How does a small protein grip a helical surface where greasy side chains lie among charged ones? It has to cover phenylalanine, leucine and methionine while leaving the neighbouring lysine, arginine and glutamate in favourable company. That is the problem posed by our target, a SpoIIAA-like protein from Desulfuromusa.

Here is the target: MKYDFDFSQRPDYILIKTGGFDVVEDFYNLLKDLFASPNWTQGTALIIDHRYLDLKVLTLKQIKMIFSILEFHADQLAETKCAFIIDLKGAALVNDLLNRMDQTSTIAVKFFTDPQSAKQWLSD

And here is the starting minibinder, 79 residues long: MDKETKKYVRMFLTIRLLDADDEKEKKRAIKLLKALTSGKLKKEDAKDYVDELKEYAMENYGAFKGAVEKGKELLKKEN

The predicted pose of the binder on its target:
């Protein structure tokens, strides 16, 4: 997975664009690099744009792993809204995972198919 | 439990919650995650869970290999 940080919209949000094949270890490295950046401030909202990933690689198992990596960083993501933009083929499966997370998680996560909807949620 | 160990235990419990096939497994994972968040989960209570996750990670090799090995190292150091 390739990723690029766009800090130009701070403090409103940080845009993260991803591409190539999704490898779960690359998402771990993505968050490590984000939190090490001098441009990171706890509480800053994230838009994570996955629309350019190869959809054949993004499986339900990988989505579960992405959620678990977010929870690994729960202290650093406290009060952060995490908006994922994906080309959804499994919206019902994602909703089930989100419902399970809502029972225990302190991180606000939502999935969108377009950037405008994601930005609107961040301002709510 | 120290901060780094809590990160790995939280990650492992989350994947168990998301993979749960029935309400009994889901309720167990929720109970353990709530105990972890409130500071009530002791490291000895998590030990069996790390062993279960090790077998899961070996079956799903490449997904959590690095995280599983790190979590195992952290739990061993307090023994």
């Amino acid at each position: 997975m390739k990723y690029d940080f766009d800090f130009s919209q701070r403090p409103d949000y940080i845009l993260i664009k991803t591409g190539g094949f999704d490898v779960v270890e690359d998402f771990y490295n993505l968050l490590k690099d984000l939190f090490a950046s001098p441009n990171w401030t706890q509480g800053t909202a994230l838009i994570i744009d996955h629309r350019y990933l190869d959809l054949k690689v993004l499986t339900l198992k990988q989505i579960k792993m992405i959620f678990s990596i977010l929870e690994f960083h729960a202290d650093q993501l406290a009060e952060t809204k995490c908006a994922f933009i994906i080309d959804l083929k499994g919206a019902a499966l994602v909703n089930d995972l989100l419902n399970r997370m809502d029972q225990t998680s302190t991180i606000a996560v939502k999935f969108f198919t377009d950037p405008q909807s994601a930005k609107q949620w961040l301002s709510d | 439990m120290d901060k780094e160990t809590k990160k790995y235990v939280r990650m492992f419990l989350t994947i168990r919650l998301l993979d749960a096939d029935d309400e009994k497994e889901k309720k167990r994972a929720i109970k353990l995650l709530k105990a972890l968040t409130s500071g009530k989960l002791k490291k000895e209570d998590a030990k069996d869970y790390v062993d279960e996750l090790k077998e899961y990670a070996m079956e799903n090799y490449g997904a959590f290999k690095g995280a599983v090995e790190k979590g195992k190292e952290l739990l061993k150091k307090e023994n």

Every structure and outcome we discuss is computed, and none has been confirmed by experiment. The changes are always in the binder, and the residues it touches, written like Phe72, belong to the target. Each variant is compared with the working design, the best one so far.

We begin in the binder's first helix, with arginine 10 to aspartate and leucine 18 to isoleucine. The arginine rests on Glu71 and Ala74. The leucine nestles among Lys64, Phe67, Leu97, Arg100 and Met101, and hydrogen bonds to Arg100 through the backbone. In this variant, the predicted hold on the target is far weaker. No reliable complex emerges. Aspartate may repel Glu71, and isoleucine's branch near the backbone may fit the pocket poorly.

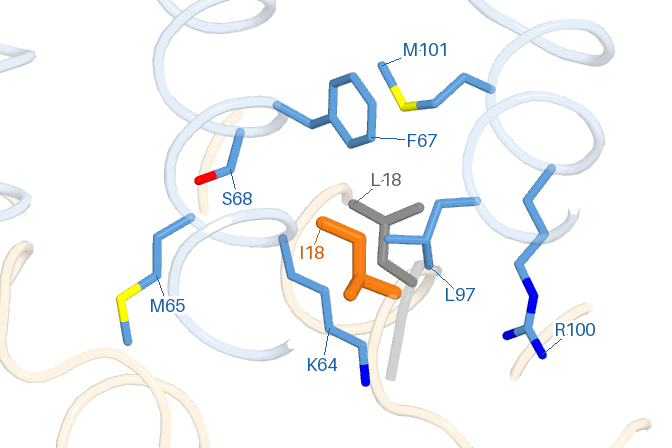
Leucine 18 to isoleucine, overlaid on the earlier pose near Phe67, Leu97 and Met101, with the old side chain gray, the new one orange and target residues blue. In every panel, a dashed line is a polar contact in that particular model; only those that persist from model to model count as bonds in the text.

Next come lysine 7 to glutamate and leucine 33 to valine, which start out against Phe72 and Thr104 respectively. Given these changes, the binder is expected to bind far worse, and its placement becomes uncertain. Glutamate brings negative charge toward an acidic stretch of the target, while valine may fall short of Thr104.

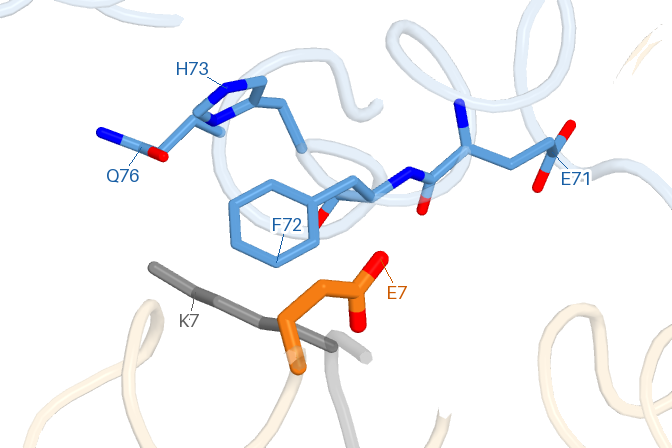
Lysine 7 to glutamate, overlaid on the earlier pose beside Glu71 and Phe72.

Now take lysine 7 to methionine, methionine 11 to isoleucine and asparagine 60 to glutamate. Positions 7 and 11 share Phe72, with 11 also touching Ser68, and the asparagine hydrogen bonds to Lys61. The set is predicted to reduce affinity sharply. We have no dependable structure, but rigid isoleucine may be unable to follow the surface as methionine does.

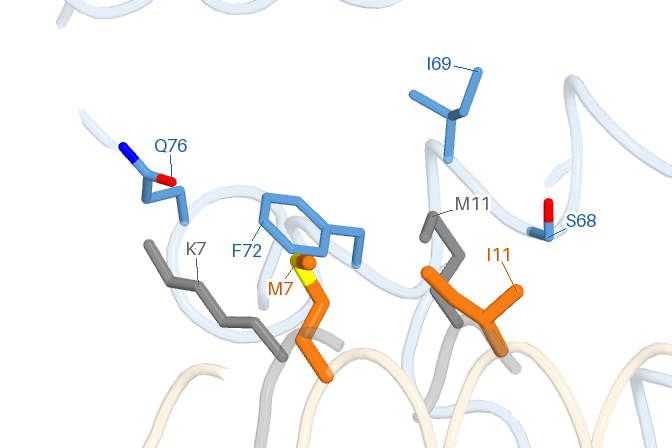
Methionine 11 to isoleucine and lysine 7 to methionine, overlaid on the earlier pose near Ser68 and Phe72.

Consider alanine 20 to leucine, isoleucine 30 to methionine and phenylalanine 64 to tyrosine. The alanine, in a loop, has a backbone hydrogen bond to Arg100; the isoleucine meets Gln103 and Thr104, and the phenylalanine meets Met65. Introduced together, they produce a large loss in modelled binding. With no trustworthy pose, crowding at the loop is only one possible explanation.

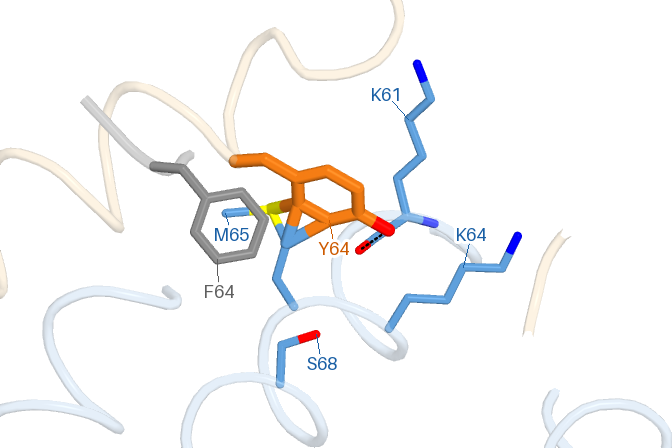
Phenylalanine 64 to tyrosine, with Met65 and Ser68.

We turn to tyrosine 8 to isoleucine, at a contact with Phe72, and leucine 18 to glutamate, in the pocket by Phe67. Per the model, recognition is probably badly impaired, and no clear docking remains. Burying a carboxylate is costly, and an aromatic partner for Phe72 is gone too.

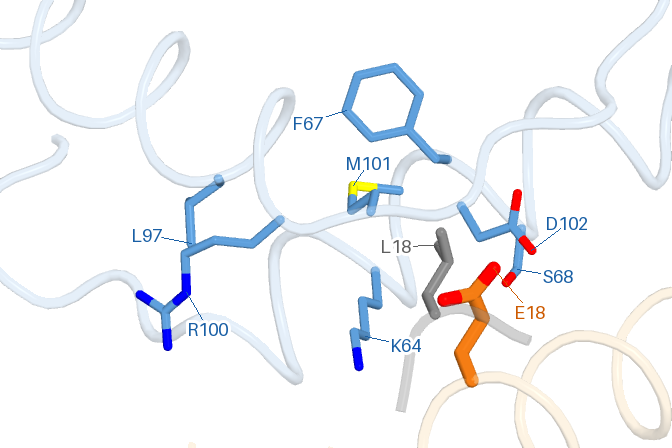
Leucine 18 to glutamate, among Phe67, Leu97, Arg100 and Met101.

What about arginine 10 to lysine, beside Glu71 and Ala74, with alanine 20 to lysine, beside Arg100? Carrying these, the predicted complex appears far less stable, with no settled arrangement. Charge is preserved at position 10, so arginine's shape may matter, or the loop may not tolerate a larger residue.

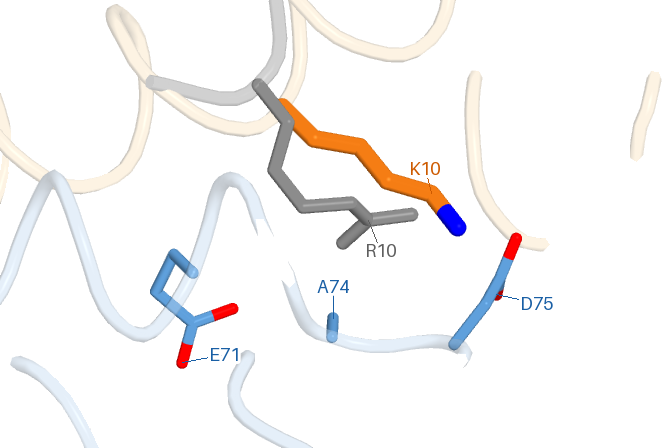
Arginine 10 to lysine, overlaid on the earlier pose by Glu71, Ala74 and Asp75.

Now we have lysine 7 to arginine, lysine 26 to glutamate and phenylalanine 64 to leucine. The originals touch Phe72, the like-charged Arg100 and Met65, respectively. The predicted hold is essentially unchanged. Arginine keeps Phe72, adding a salt bridge to Asp75 and a hydrogen bond to Gln76. Leucine keeps Met65, but glutamate only grazes Arg100, and the binder's Leu18 stops packing against that arginine. Gains and losses may cancel, and we keep the starting design.

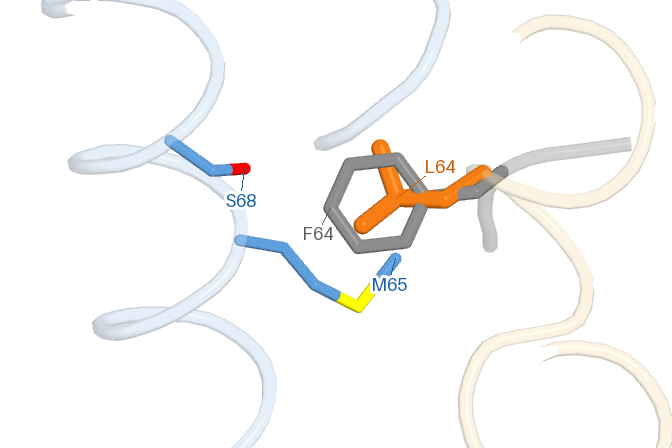
Phenylalanine 64 to leucine, beside Met65 and Ser68.

Next are lysine 7 to glutamine, against Phe72, and alanine 63 to proline, in the fourth helix, where alanine just brushes Met65. With these, the binder is predicted to bind better. Glutamine still lies on Phe72 and also hydrogen bonds to its backbone, while proline remains at the edge of Met65. The new bond may help, as may proline stiffening the start of its helix. Both changes enter the working design.

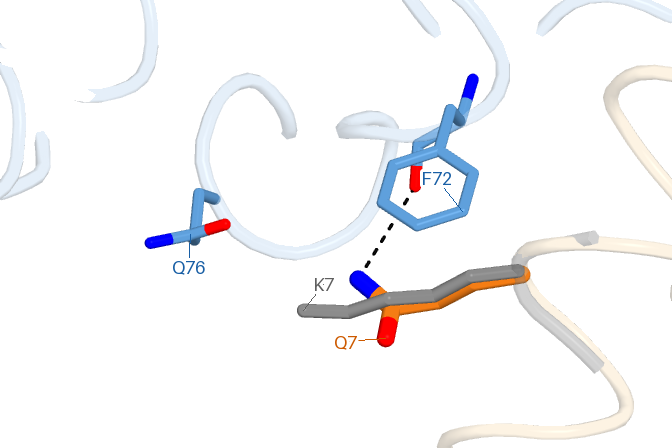
Lysine 7 to glutamine, with Phe72 and Gln76.

On that background come isoleucine 15 to proline, tyrosine 56 to phenylalanine and valine 68 to tyrosine. The isoleucine sits on Ser68, the tyrosine skims Lys61, and the valine makes no lasting target contact. The computed effect is a steep fall in affinity, without a credible pose. Proline cannot donate a helical hydrogen bond, so it probably distorts the main binding helix.

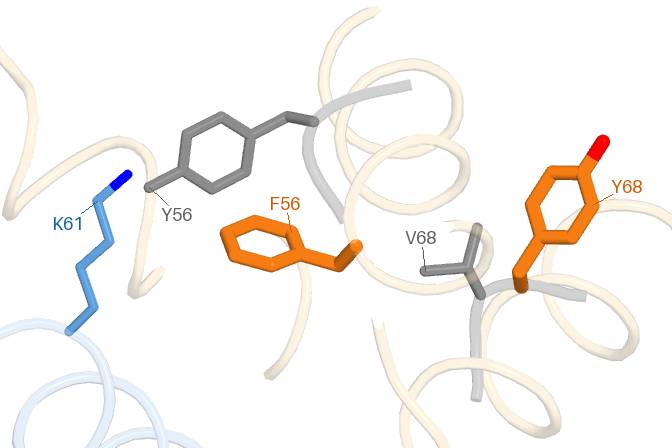
Tyrosine 56 to phenylalanine and valine 68 to tyrosine, overlaid on the earlier pose with Lys61.

Take valine 9 to leucine, threonine 37 to asparagine and tyrosine 56 to phenylalanine. Only the tyrosine normally reaches the target, lightly, at Lys61. Together they produce a loss in predicted binding. Asparagine gains a hydrogen bond to the Thr104 backbone, phenylalanine loses the Lys61 contact, and leucine stays clear of the target. These small shifts do not readily explain the loss.

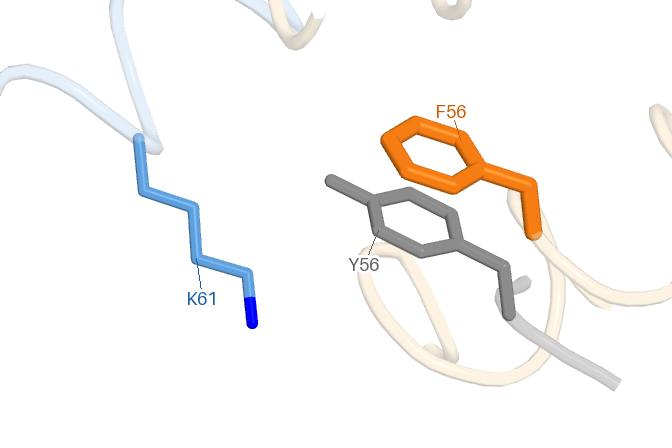
Tyrosine 56 to phenylalanine, near Lys61.

We revisit isoleucine 15 to proline, over Ser68, now with lysine 26 to glutamate, by Arg100, and lysine 47 to methionine, away from the interface. The model suggests severely impaired recognition and cannot place the binder with confidence. Proline is again the likely cause, since glutamate 26 appeared earlier in a neutral variant.

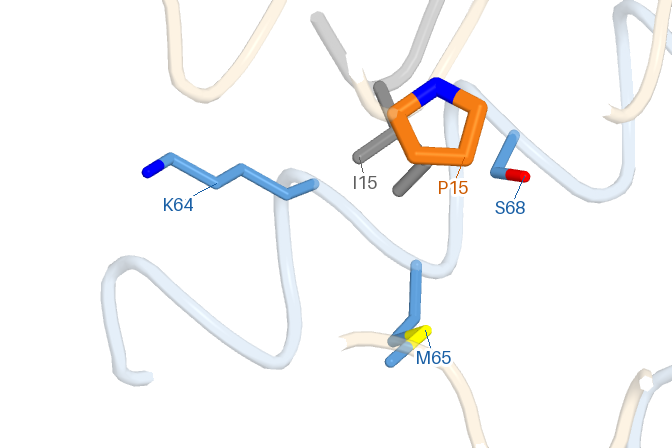
Isoleucine 15 to proline, facing Lys64, Met65 and Ser68.

Then come aspartate 19 to serine, alanine 20 to tryptophan and leucine 33 to threonine. These positions supply a salt bridge to Lys64, the backbone bond to Arg100 and packing on Thr104. The modelled complex appears much less stable, its geometry unresolved. Removing a charge pair, enlarging the loop residue and shortening leucine could each contribute.

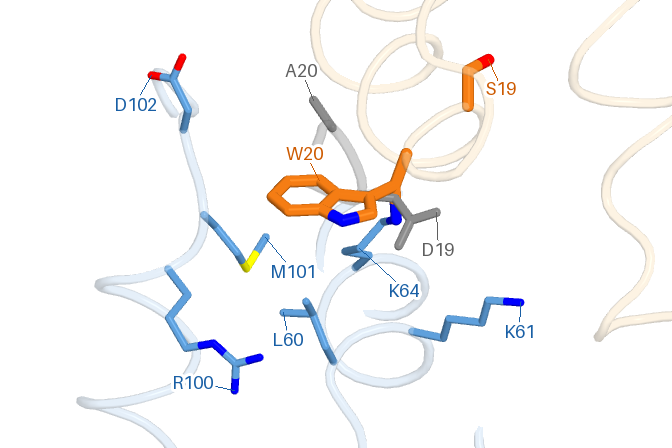
Alanine 20 to tryptophan and aspartate 19 to serine, near Lys64 and Arg100.

Now threonine 37 to asparagine is joined by alanine 57 to isoleucine and methionine 58 to glutamate, both in the third helix. None of the originals contacts the target steadily. Here the predicted hold is stronger. Asparagine again bonds to the Thr104 backbone, while the other two remain off the interface. Elsewhere, the binder's Ile15 gains Lys64, its Lys26 leaves Arg100, and its Phe64 leaves Val24. Since the same asparagine bond appeared in a weaker variant, its companions evidently matter, perhaps by adjusting helix packing. All three changes are carried forward.

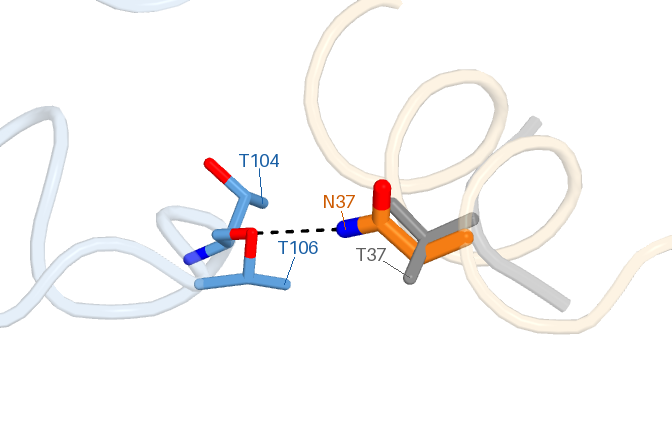
Threonine 37 to asparagine, beside Thr104 and Thr106.

Consider leucine 17 to isoleucine and leucine 33 to glutamine. The first leucine covers Arg100 and Met101, with a backbone bond to Arg100, and the second lies on Thr104. So changed, the binder is expected to bind worse. Isoleucine keeps the bond but trades its packing for Thr104, to which glutamine now hydrogen bonds. That polar contact may not repay the lost nonpolar cover.

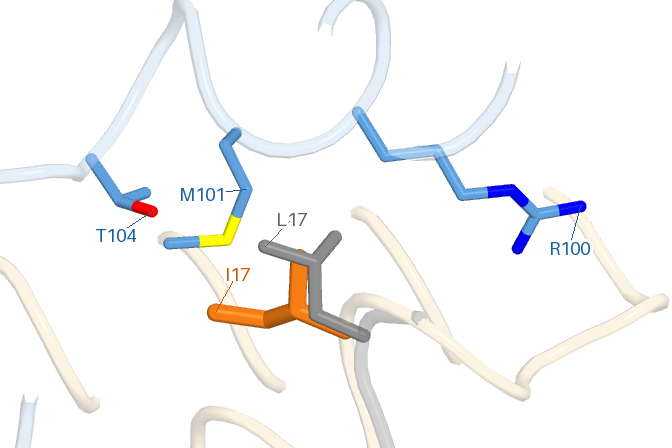
Leucine 17 to isoleucine, with Arg100, Met101 and Thr104.

Next we have glutamine 7 to lysine, isoleucine 15 to asparagine and glutamate 58 to tyrosine. Glutamine bonds to and rests on Phe72, isoleucine spans Lys64, Met65 and Ser68, and glutamate is off the interface. The combination is predicted to lower affinity. Lysine keeps only the packing, asparagine swaps its broad contact for hydrogen bonds to Ser68, and tyrosine finds no partner. The binder's Pro63 also loses Met65. Again, lost packing plausibly outweighs new polar bonds.

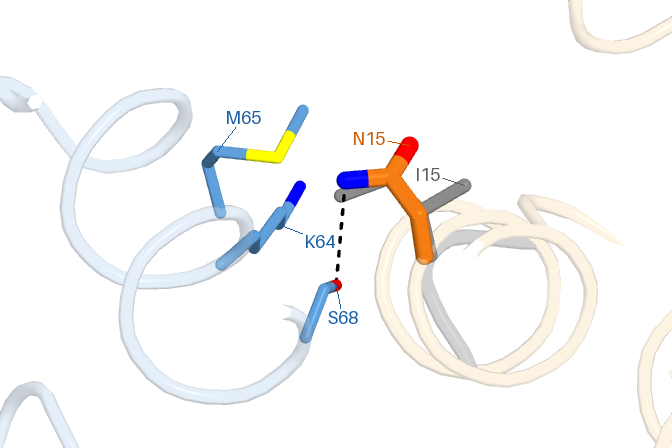
Isoleucine 15 to asparagine, facing Lys64, Met65 and Ser68.

Now take glutamine 7 to arginine, at Phe72, and phenylalanine 64 to leucine, whose ring currently covers Met65, Ser68 and Ile69. They produce no net change in predicted binding. Arginine gives up the backbone bond but touches Phe72 and Gln76 and pairs with Asp75, while leucine retains only Met65. The salt bridge may offset those losses, and the working design stands.

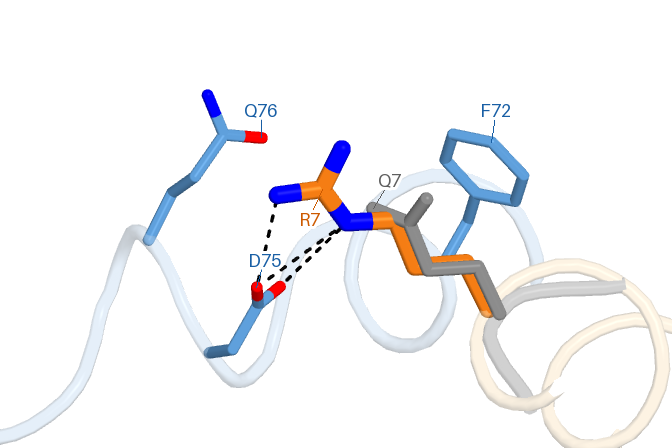
Glutamine 7 to arginine, with Phe72, Asp75 and Gln76.

The best design overall therefore carries Gln7, Asn37, Ile57, Glu58 and Pro63. It is predicted to bind better than the start, with a confidently modelled interface.

Its sequence is: MDKETKQYVRMFLTIRLLDADDEKEKKRAIKLLKALNSGKLKKEDAKDYVDELKEYIEENYGPFKGAVEKGKELLKKEN

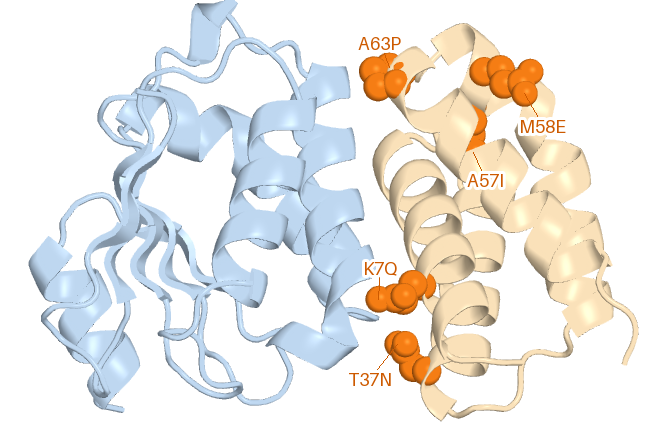
The final complex, target pale blue and binder pale orange, with side chains that differ from the start as orange spheres.

So what does this target want? Because the changes came in groups, our assignments are inferences. The predictions favor an unbroken first helix, with the binder's Leu18 in the pocket around Phe67, Leu17 over Met101, Ile15 across Ser68, and Tyr8 and Met11 on Phe72. Around that core, they favor the binder's Arg10 by Glu71, Asp19 paired with Lys64, and a small Ala20 by Arg100.

Position 7 suits a long polar side chain, glutamine or arginine, that can lie on Phe72 while bonding nearby. The binder's Ile30 and Leu33 cover Thr104, with Asn37 reaching its backbone, and position 64 offers Met65 a nonpolar partner, phenylalanine or leucine. The predictions argue against proline within the first helix, charge in the pocket, bulk at position 20, and giving up close packing for a hydrogen bond.